The target is the PTS system oligo-beta-mannoside-specific EIIA component from the Terrabacteria group.

Target sequence: MDNLETVAFQIISSVGSARSCYIGAIQAAREGRREESMELIREGKEQFVEGHHIHMDLLAKAAEGELDMGECGLLLMHAEDQLMSAEAFGILAEEFTELYALVHK

Starting binder sequence: SLTPEEKERKRQILKAMERIAKIAIKLAPKRLDKAEERAKEGGVAGAVSAIEIPSNATTVLTVVGTILSGVLPQLN

Backbone model:
């Protein structure tokens, strides 16, 4: 990792893609397209894992006292907010896919 | 006039809605003890009402509340 700004944007990009997949999954499920919804959830999880691993590396460095945020503090807080948002939508996308499968039966 | 199959499907939908509302409350960053208590007491209607329309709701609670409020009337 060359610098912290690049790492933060990598997290934001990866979890942002995951969040878009999860929102798309909920929309597909609402319209009765359960298989498309399940595929979007799978894609979202793949994107989320990528961002999550990068974030865990930062947490490990912070725990060891080796993380210097410099002027990237607000950007990293934004990346954290986006990661938490993507995680929540992932949990909910699975639940809404099940709900809409019942609604469309 | 509902068949046993239709009654079971409606029951499963209501149970799923209740589960989703309880999950959304636990995911909200500063969830209120009051909302959690309502979710425990009141079945689907209680769970949906526990997702209040607050002046400062998180995006998660707003999205879940909007969806569940749209589905609930279709069951009545």
């Amino acid at each position: 990792m060359d610098n912290l700004e690049t790492v933060a944007f990598q997290i934001i990009s990866s979890v942002g893609s995951a969040r878009s997949c999860y929102i798309g999954a909920i929309q597909a499920a609402r319209e009765g397209r359960r298989e498309e919804s399940m595929e979007l959830i799978r894609e979202g999880k793949e994107q989320f894992v990528e961002g999550h691993h990068i974030h865990m590396d930062l947490l490990a460095k912070a725990a060891e006292g080796e993380l210097d945020m410099g002027e990237c503090g607000l950007l990293l807080m934004h990346a954290e907010d986006q990661l938490m948002s993507a995680e929540a939508f992932g949990i909910l996308a699975e639940e809404f896919t099940e709900l809409y499968a019942l609604v469309h039966k | 006039s509902l068949t046993p199959e239709e009654k079971e499907r409606k029951r499963q939908i209501l149970k799923a809605m209740e589960r989703i509302a309880k999950i959304a409350i636990k995911l909200a960053p500063k969830r209120l003890d009051k909302a959690e208590e309502r979710a425990k007491e009141g079945g689907v209607a209680g769970a949906v009402s526990a997702i209040e329309i607050p002046s400062n709701a998180t995006t998660v609670l707003t999205v879940v509340g909007t969806i569940l409020s749209g589905v609930l009337p279709q069951l009545n």

All structures and effects described here come from computation, and none has been measured in an experiment.

## Trial 1: Position 20

Problem: The starting binder is the first reference. Its Ile20, on helix 1, rests against the target's Glu95, Phe96 and Leu99. What happens on changing isoleucine 20 to methionine?

Solution: The modelled interaction gets much weaker, and Ile20 stays. The binder cannot be placed reliably, so its new contacts are unknown. Methionine is also hydrophobic, which suggests that isoleucine's particular shape matters here.

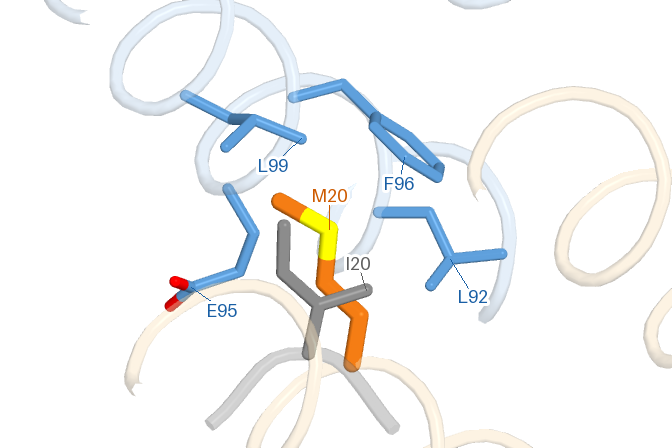
Isoleucine 20 to methionine, with the old side chain in gray, the new one in orange and target residues Leu92, Glu95, Phe96 and Leu99 in blue. Each close-up shows one of several predicted models, with close polar atoms joined by dashes; the description keeps to bonds found in a majority of the models.

## Trial 2: Positions 20 and 27

Problem: Along the helix from Ile20, binder Leu27 meets the target's Ala88, Ile91 and Leu92. What follows from pairing isoleucine 20 to leucine with leucine 27 to tyrosine?

Solution: Predicted affinity decreases sharply, no dependable binding arrangement emerges, and the reference stands. Leucine's different branching or tyrosine's bulk may spoil the fit, but their effects cannot be separated.

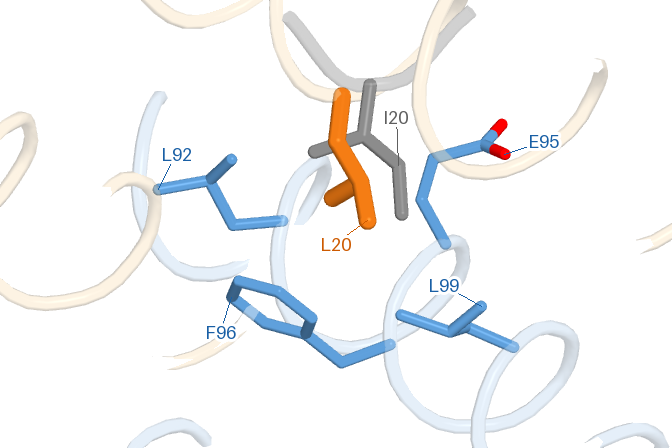
Isoleucine 20 to leucine, beside target Leu92, Glu95, Phe96 and Leu99.

## Trial 3: Position 31

Problem: Binder Arg31, on helix 1, has no lasting contact with the target. What does changing arginine 31 to phenylalanine do?

Solution: The modelled interaction gets stronger, and this variant becomes the reference. The ring settles against target Met84, Ser85 and Ala88, probably burying surface that the charged arginine leaves uncovered. Elsewhere, binder Ala16, Arg19 and Lys34 gain packing against target Leu99, Glu95 and Met84, respectively.

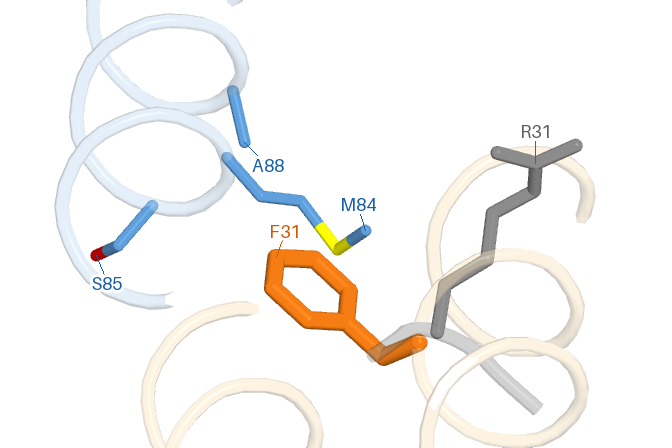
Arginine 31 to phenylalanine near target Met84, Ser85 and Ala88, with the old binder laid onto the new pose.

## Trial 4: Position 64

Problem: On helix 2, binder Val64 sits against target Leu92 and Phe96. How does the design respond to valine 64 to arginine?

Solution: There is a large decrease in predicted affinity, so Val64 stays. The model finds no convincing placement for the binder. A long, charged side chain is probably hard to accommodate where a compact one meets hydrophobic target residues.

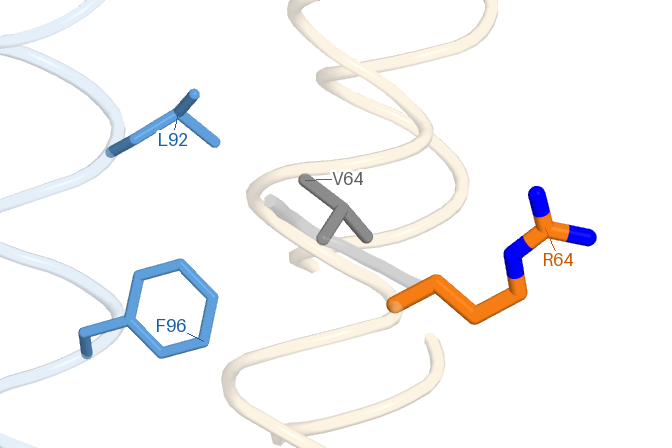
Valine 64 to arginine, beside target Leu92 and Phe96.

## Trial 5: Position 67

Problem: Binder Ile67, on helix 2, touches target Phe96 and Tyr100. What is the effect of isoleucine 67 to valine?

Solution: Predicted affinity is essentially unchanged, and the substitution is not carried forward. Valine keeps the same partners, while binder Gln74 gains contact with target Val103. Isoleucine's extra carbon appears to add little.

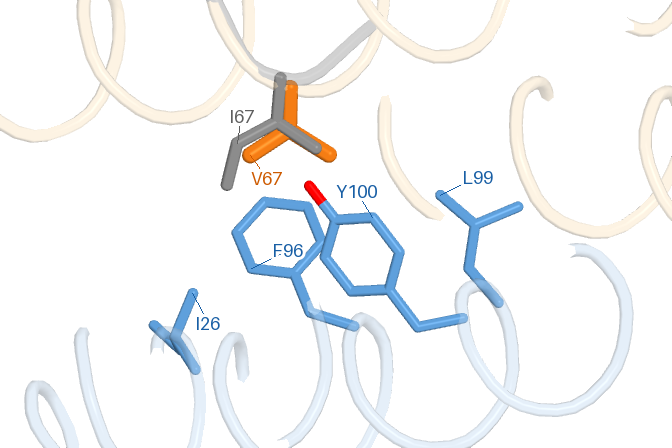
Isoleucine 67 to valine, with target Ile26, Phe96, Leu99 and Tyr100.

## Trial 6: Positions 30 and 64

Problem: Binder Lys30, on helix 1, only grazes target Met84, while binder Val64 contacts target Leu92 and Phe96. What comes of lysine 30 to leucine together with valine 64 to phenylalanine?

Solution: The modelled interaction becomes far weaker, with no trustworthy structure of the complex, and neither substitution is kept. Crowding at position 64 would fit both this result and the arginine trial, although the loss of Lys30 may contribute.

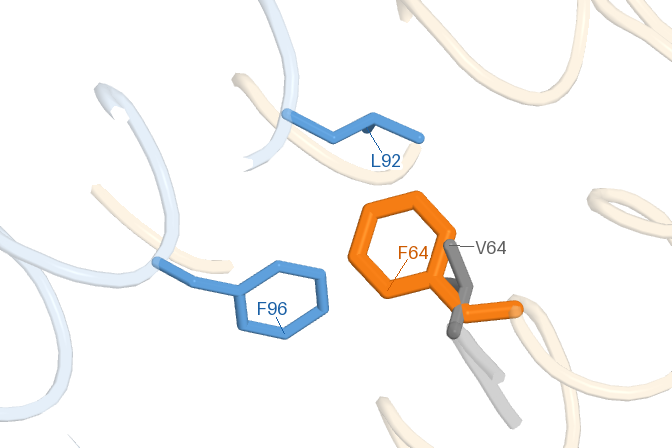
Valine 64 to phenylalanine, beside target Leu92 and Phe96.

## Trial 7: Position 53

Problem: Binder Ile53, on helix 2, lies against target Asp81. What happens with isoleucine 53 to valine?

Solution: The modelled interaction holds about steady, and the reference is retained. Valine still touches Asp81. Binder Asn56 and Val60 pick up target Ser85 and Phe89, respectively, while binder Leu27 loses target Leu92. Neither isoleucine's nor valine's side chain can hydrogen bond to aspartate, which may explain why they behave alike.

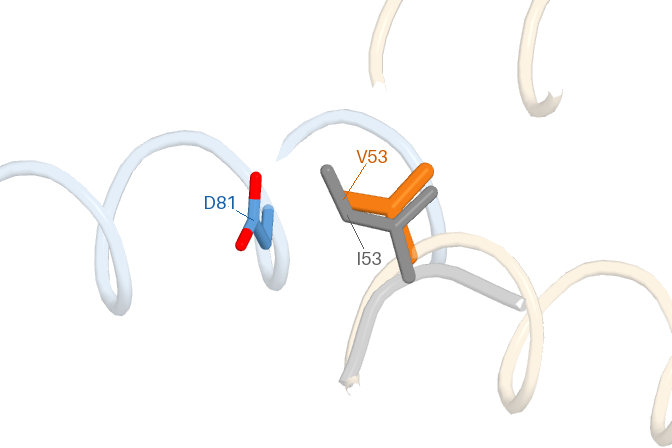
Isoleucine 53 to valine, next to target Asp81.

## Trial 8: Positions 17 and 19

Problem: On helix 1, binder Met17 touches target Leu99, and binder Arg19 lies along target Glu95 and forms a salt bridge with it. What do methionine 17 to isoleucine and arginine 19 to asparagine do together?

Solution: Predicted affinity decreases greatly, and the pair is set aside. Ile17 still reaches Leu99, and binder Val71 gains target Tyr100, but the short, neutral Asn19 hardly reaches Glu95. The lost salt bridge is a plausible cause, though this trial does not isolate it.

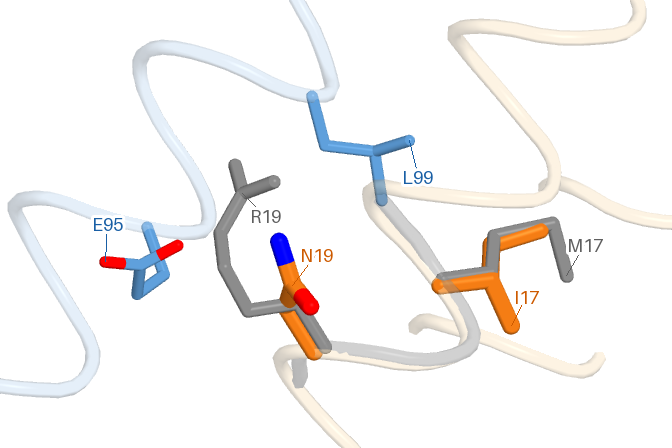
Methionine 17 to isoleucine and arginine 19 to asparagine, with target Glu95 and Leu99.

## Trial 9: Positions 19 and 27

Problem: In the reference, binder Arg19 pairs with target Glu95, and binder Leu27 covers target Ala88 and Leu92. What results from arginine 19 to proline plus leucine 27 to threonine?

Solution: The result is a much weaker modelled interaction, too uncertain in geometry to read contacts from. The reference stays. Proline cannot form the salt bridge and may distort helix 1, while threonine offers less hydrophobic surface, so either could be responsible.

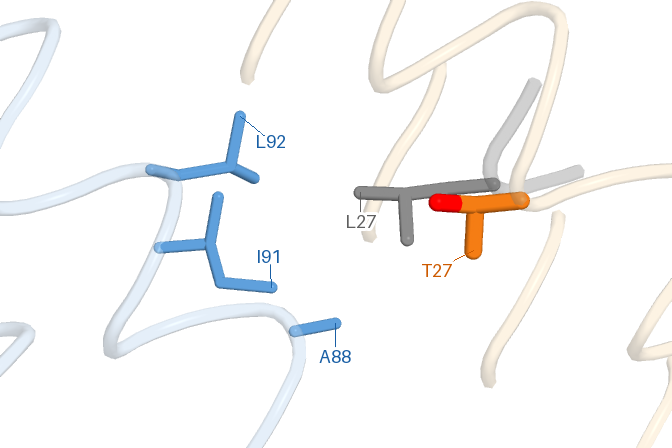
Leucine 27 to threonine, near target Ala88, Ile91 and Leu92.

## Trial 10: Positions 34 and 52

Problem: Binder Lys34, on helix 1, leans on target Met84, and binder Glu52, on helix 2, sits near the similarly charged target Asp81. How do lysine 34 to isoleucine and glutamate 52 to aspartate fare?

Solution: Predicted affinity decreases, and both are dropped. Ile34 maintains the Met84 contact, while Asp52 has no consistent partner. Removing a positive charge near an acidic part of the target may outweigh any relief from repulsion, but the contacts do not settle the cause.

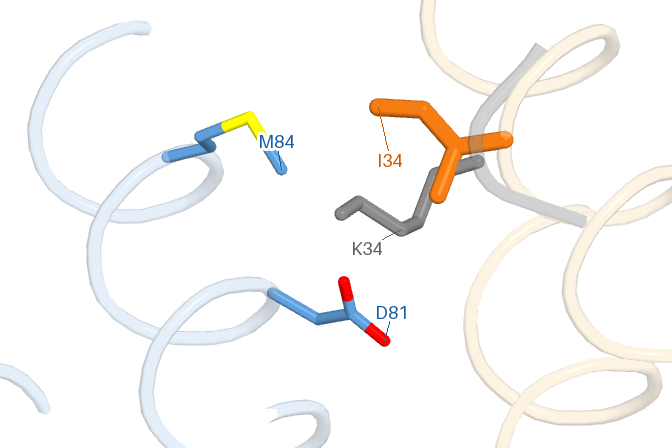
Lysine 34 to isoleucine near target Asp81 and Met84, with the old binder laid onto the new pose.

## Trial 11: Positions 38 and 53

Problem: Binder Arg38, on helix 1, touches target Met77 and forms salt bridges with target Glu80 and Asp81. Binder Ile53 also meets Asp81. What follows from arginine 38 to lysine with isoleucine 53 to asparagine?

Solution: Predicted affinity increases, and both substitutions enter the reference. Lys38 keeps the Met77 contact but lacks the salt bridges, while Asn53 hydrogen bonds to Asp81. A polar partner may suit that carboxylate better than isoleucine or valine does, although the gain can only be assigned to the pair.

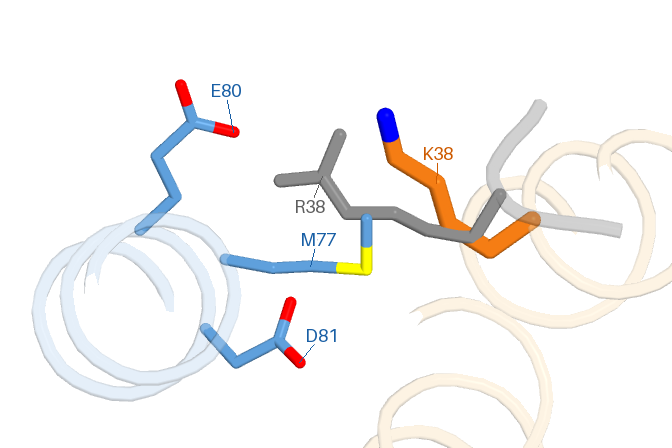
Arginine 38 to lysine, with target Met77, Glu80 and Asp81.

## Trial 12: Position 13

Problem: Binder Ile13, early in helix 1, contacts target Leu102 and Val103. What does isoleucine 13 to leucine change?

Solution: Predicted affinity stays about level, so Ile13 remains. Leucine touches target Leu99 and Leu102, while binder Met17 loses its contact with Leu99. The hydrophobic packing seems to be redistributed with little net effect.

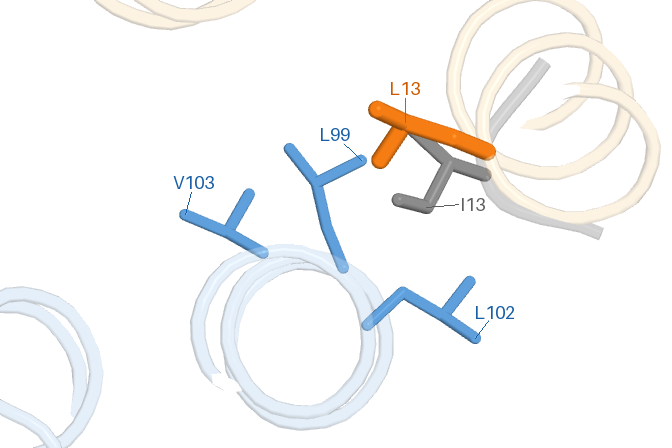
Isoleucine 13 to leucine, beside target Leu99, Leu102 and Val103.

## Trial 13: Position 67

Problem: Binder Ile67 still rests on the target's aromatic Phe96 and Tyr100. What happens on changing isoleucine 67 to arginine?

Solution: The modelled interaction gets much stronger, making this the reference. Arg67 lies against target Phe96 and Arg30, despite sharing the latter's positive charge. Binder Glu52 and Val60 also gain packing against target Asp81 and Phe89, respectively. Arginine's longer reach may provide enough contact to outweigh the repulsion, though the contacts only partly explain so large a gain.

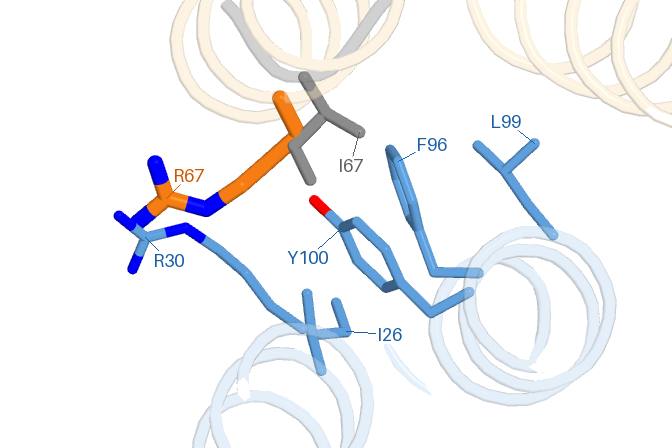
Isoleucine 67 to arginine, with target Ile26, Arg30, Phe96, Leu99 and Tyr100.

## Trial 14: Position 29

Problem: Binder Pro29 lies within helix 1 and makes no persistent target contact. What is the effect of proline 29 to glutamate?

Solution: Predicted affinity increases, and Glu29 joins the reference, although it too has no steady partner. Binder Val60 gains target Leu92, and binder Ile23 loses target Ile91. The benefit is probably indirect, since replacing proline allows a backbone hydrogen bond that could make the helix more regular.

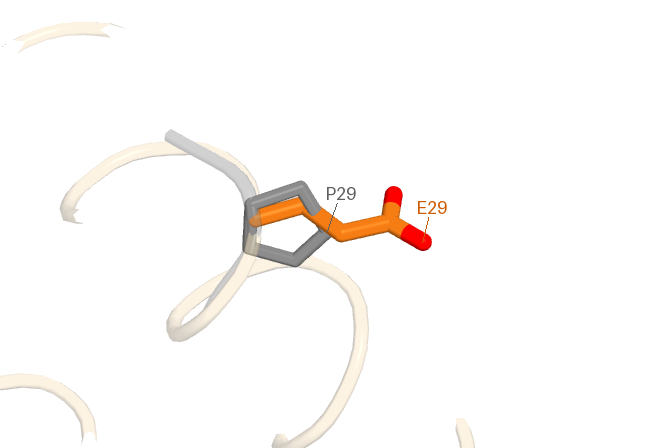
Proline 29 to glutamate, with no target residue close enough to be drawn.

## Trial 15: Positions 27 and 56

Problem: Binder Leu27 contacts target Ala88 and Leu92, while binder Asn56, on helix 2, just brushes target Asp81 and Ser85. What comes of leucine 27 to valine with asparagine 56 to alanine?

Solution: The modelled interaction weakens, and neither is adopted. Val27 reaches only Ala88, and Ala56 has no stable contact. Binder Ile23 and Val44 gain packing, but binder Phe31 loses target Ala88, binder Ala45 loses target Leu74, and binder Ser49 no longer hydrogen bonds to Asp81. The smaller side chains may together shift how the helices sit.

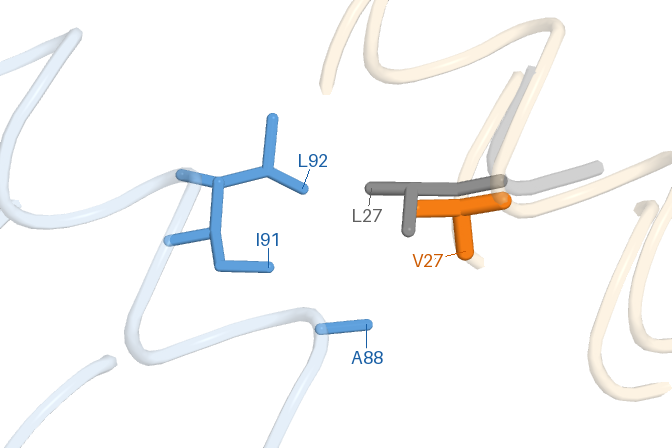
Leucine 27 to valine, near target Ala88, Ile91 and Leu92.

## Trial 16: Positions 49 and 74

Problem: On helix 2, binder Ser49 touches target Met77 and hydrogen bonds to target Asp81, while binder Gln74 meets target Val103. How do serine 49 to lysine and glutamine 74 to alanine affect the design?

Solution: Predicted affinity decreases, leaving the reference in place. Lys49 keeps Met77 but loses the hydrogen bond, and Ala74 scarcely reaches Val103. Binder Lys34 loses a salt bridge to Asp81, and binder Lys38 and Ala45 lose target Met77 and Leu74, respectively. Lysine may be too bulky here despite its complementary charge, though shortening residue 74 could also matter.

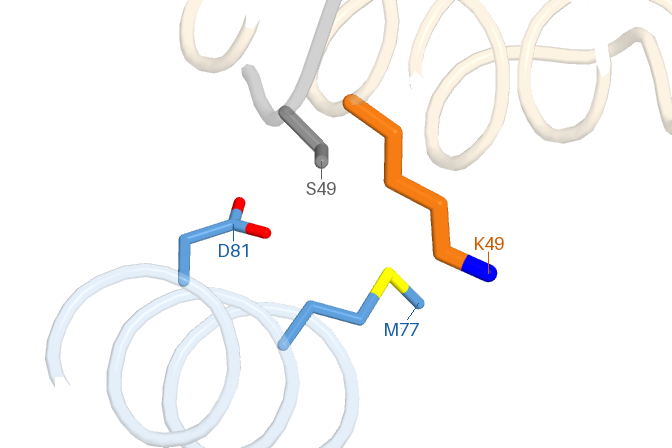
Serine 49 to lysine, beside target Met77 and Asp81.

## Trial 17: Position 68

Problem: Binder Leu68, on helix 2, sits against target Phe96. What results from leucine 68 to histidine?

Solution: The modelled interaction gets far weaker, so Leu68 stays. Histidine still touches Phe96, and binder Arg9 gains target Lys105, but binder Arg67, Val71 and Gln74 lose target Ile26, Leu99 and Val103, respectively. The polar ring probably fits this hydrophobic patch poorly and loosens the surrounding packing.

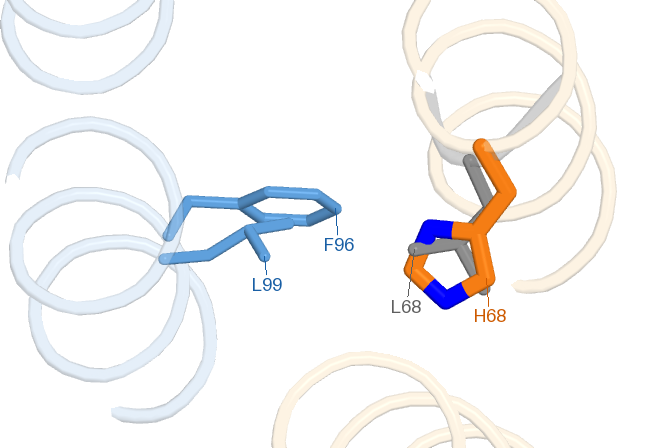
Leucine 68 to histidine, with target Phe96 and Leu99.

## The resulting design

The best design overall is the reference from trial 14, whose predicted affinity is far above that of the start. It carries proline 29 to glutamate, arginine 31 to phenylalanine, arginine 38 to lysine, isoleucine 53 to asparagine and isoleucine 67 to arginine.

Final binder sequence: SLTPEEKERKRQILKAMERIAKIAIKLAEKFLDKAEEKAKEGGVAGAVSAIENPSNATTVLTVVGTRLSGVLPQLN

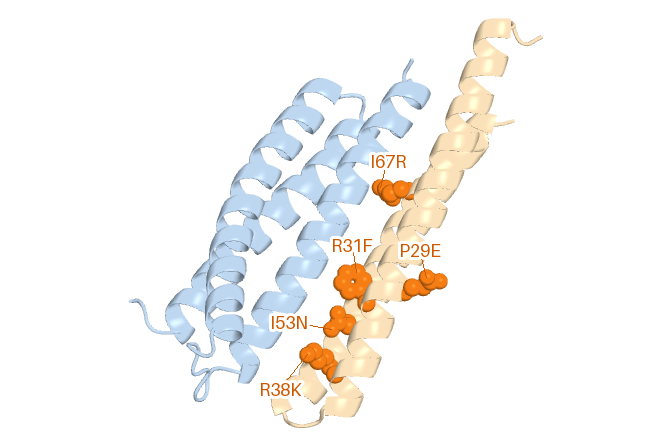
The whole final complex, with the target in pale blue, the binder in pale orange and the side chains that differ from the start as orange spheres.

## What this target wants from a binder

The predictions favor closely fitted hydrophobic side chains along the target's Ala88, Leu92, Phe96 and Leu99, supplied by binder Ile20, Leu27, Val64 and Leu68. Binder Phe31 extends this surface to target Met84, and the long binder Arg67 reaches target Ile26 and Arg30. Binder position 13 accepts isoleucine or leucine.

At the target's acidic residues, the favored design offers polar partners: binder Arg19 for target Glu95, binder Lys34 for target Glu80 and Asp81, and the small hydrogen-bonding binder residues Ser49 and Asn53 for Asp81.

The predictions argue against proline within binder helix 1, methionine at 20, large side chains at 64 and histidine at 68. Less firmly, because the evidence comes from paired substitutions, they also disfavor replacing the binder's Leu27, removing its positive charge at 19 or 34, and enlarging its Ser49.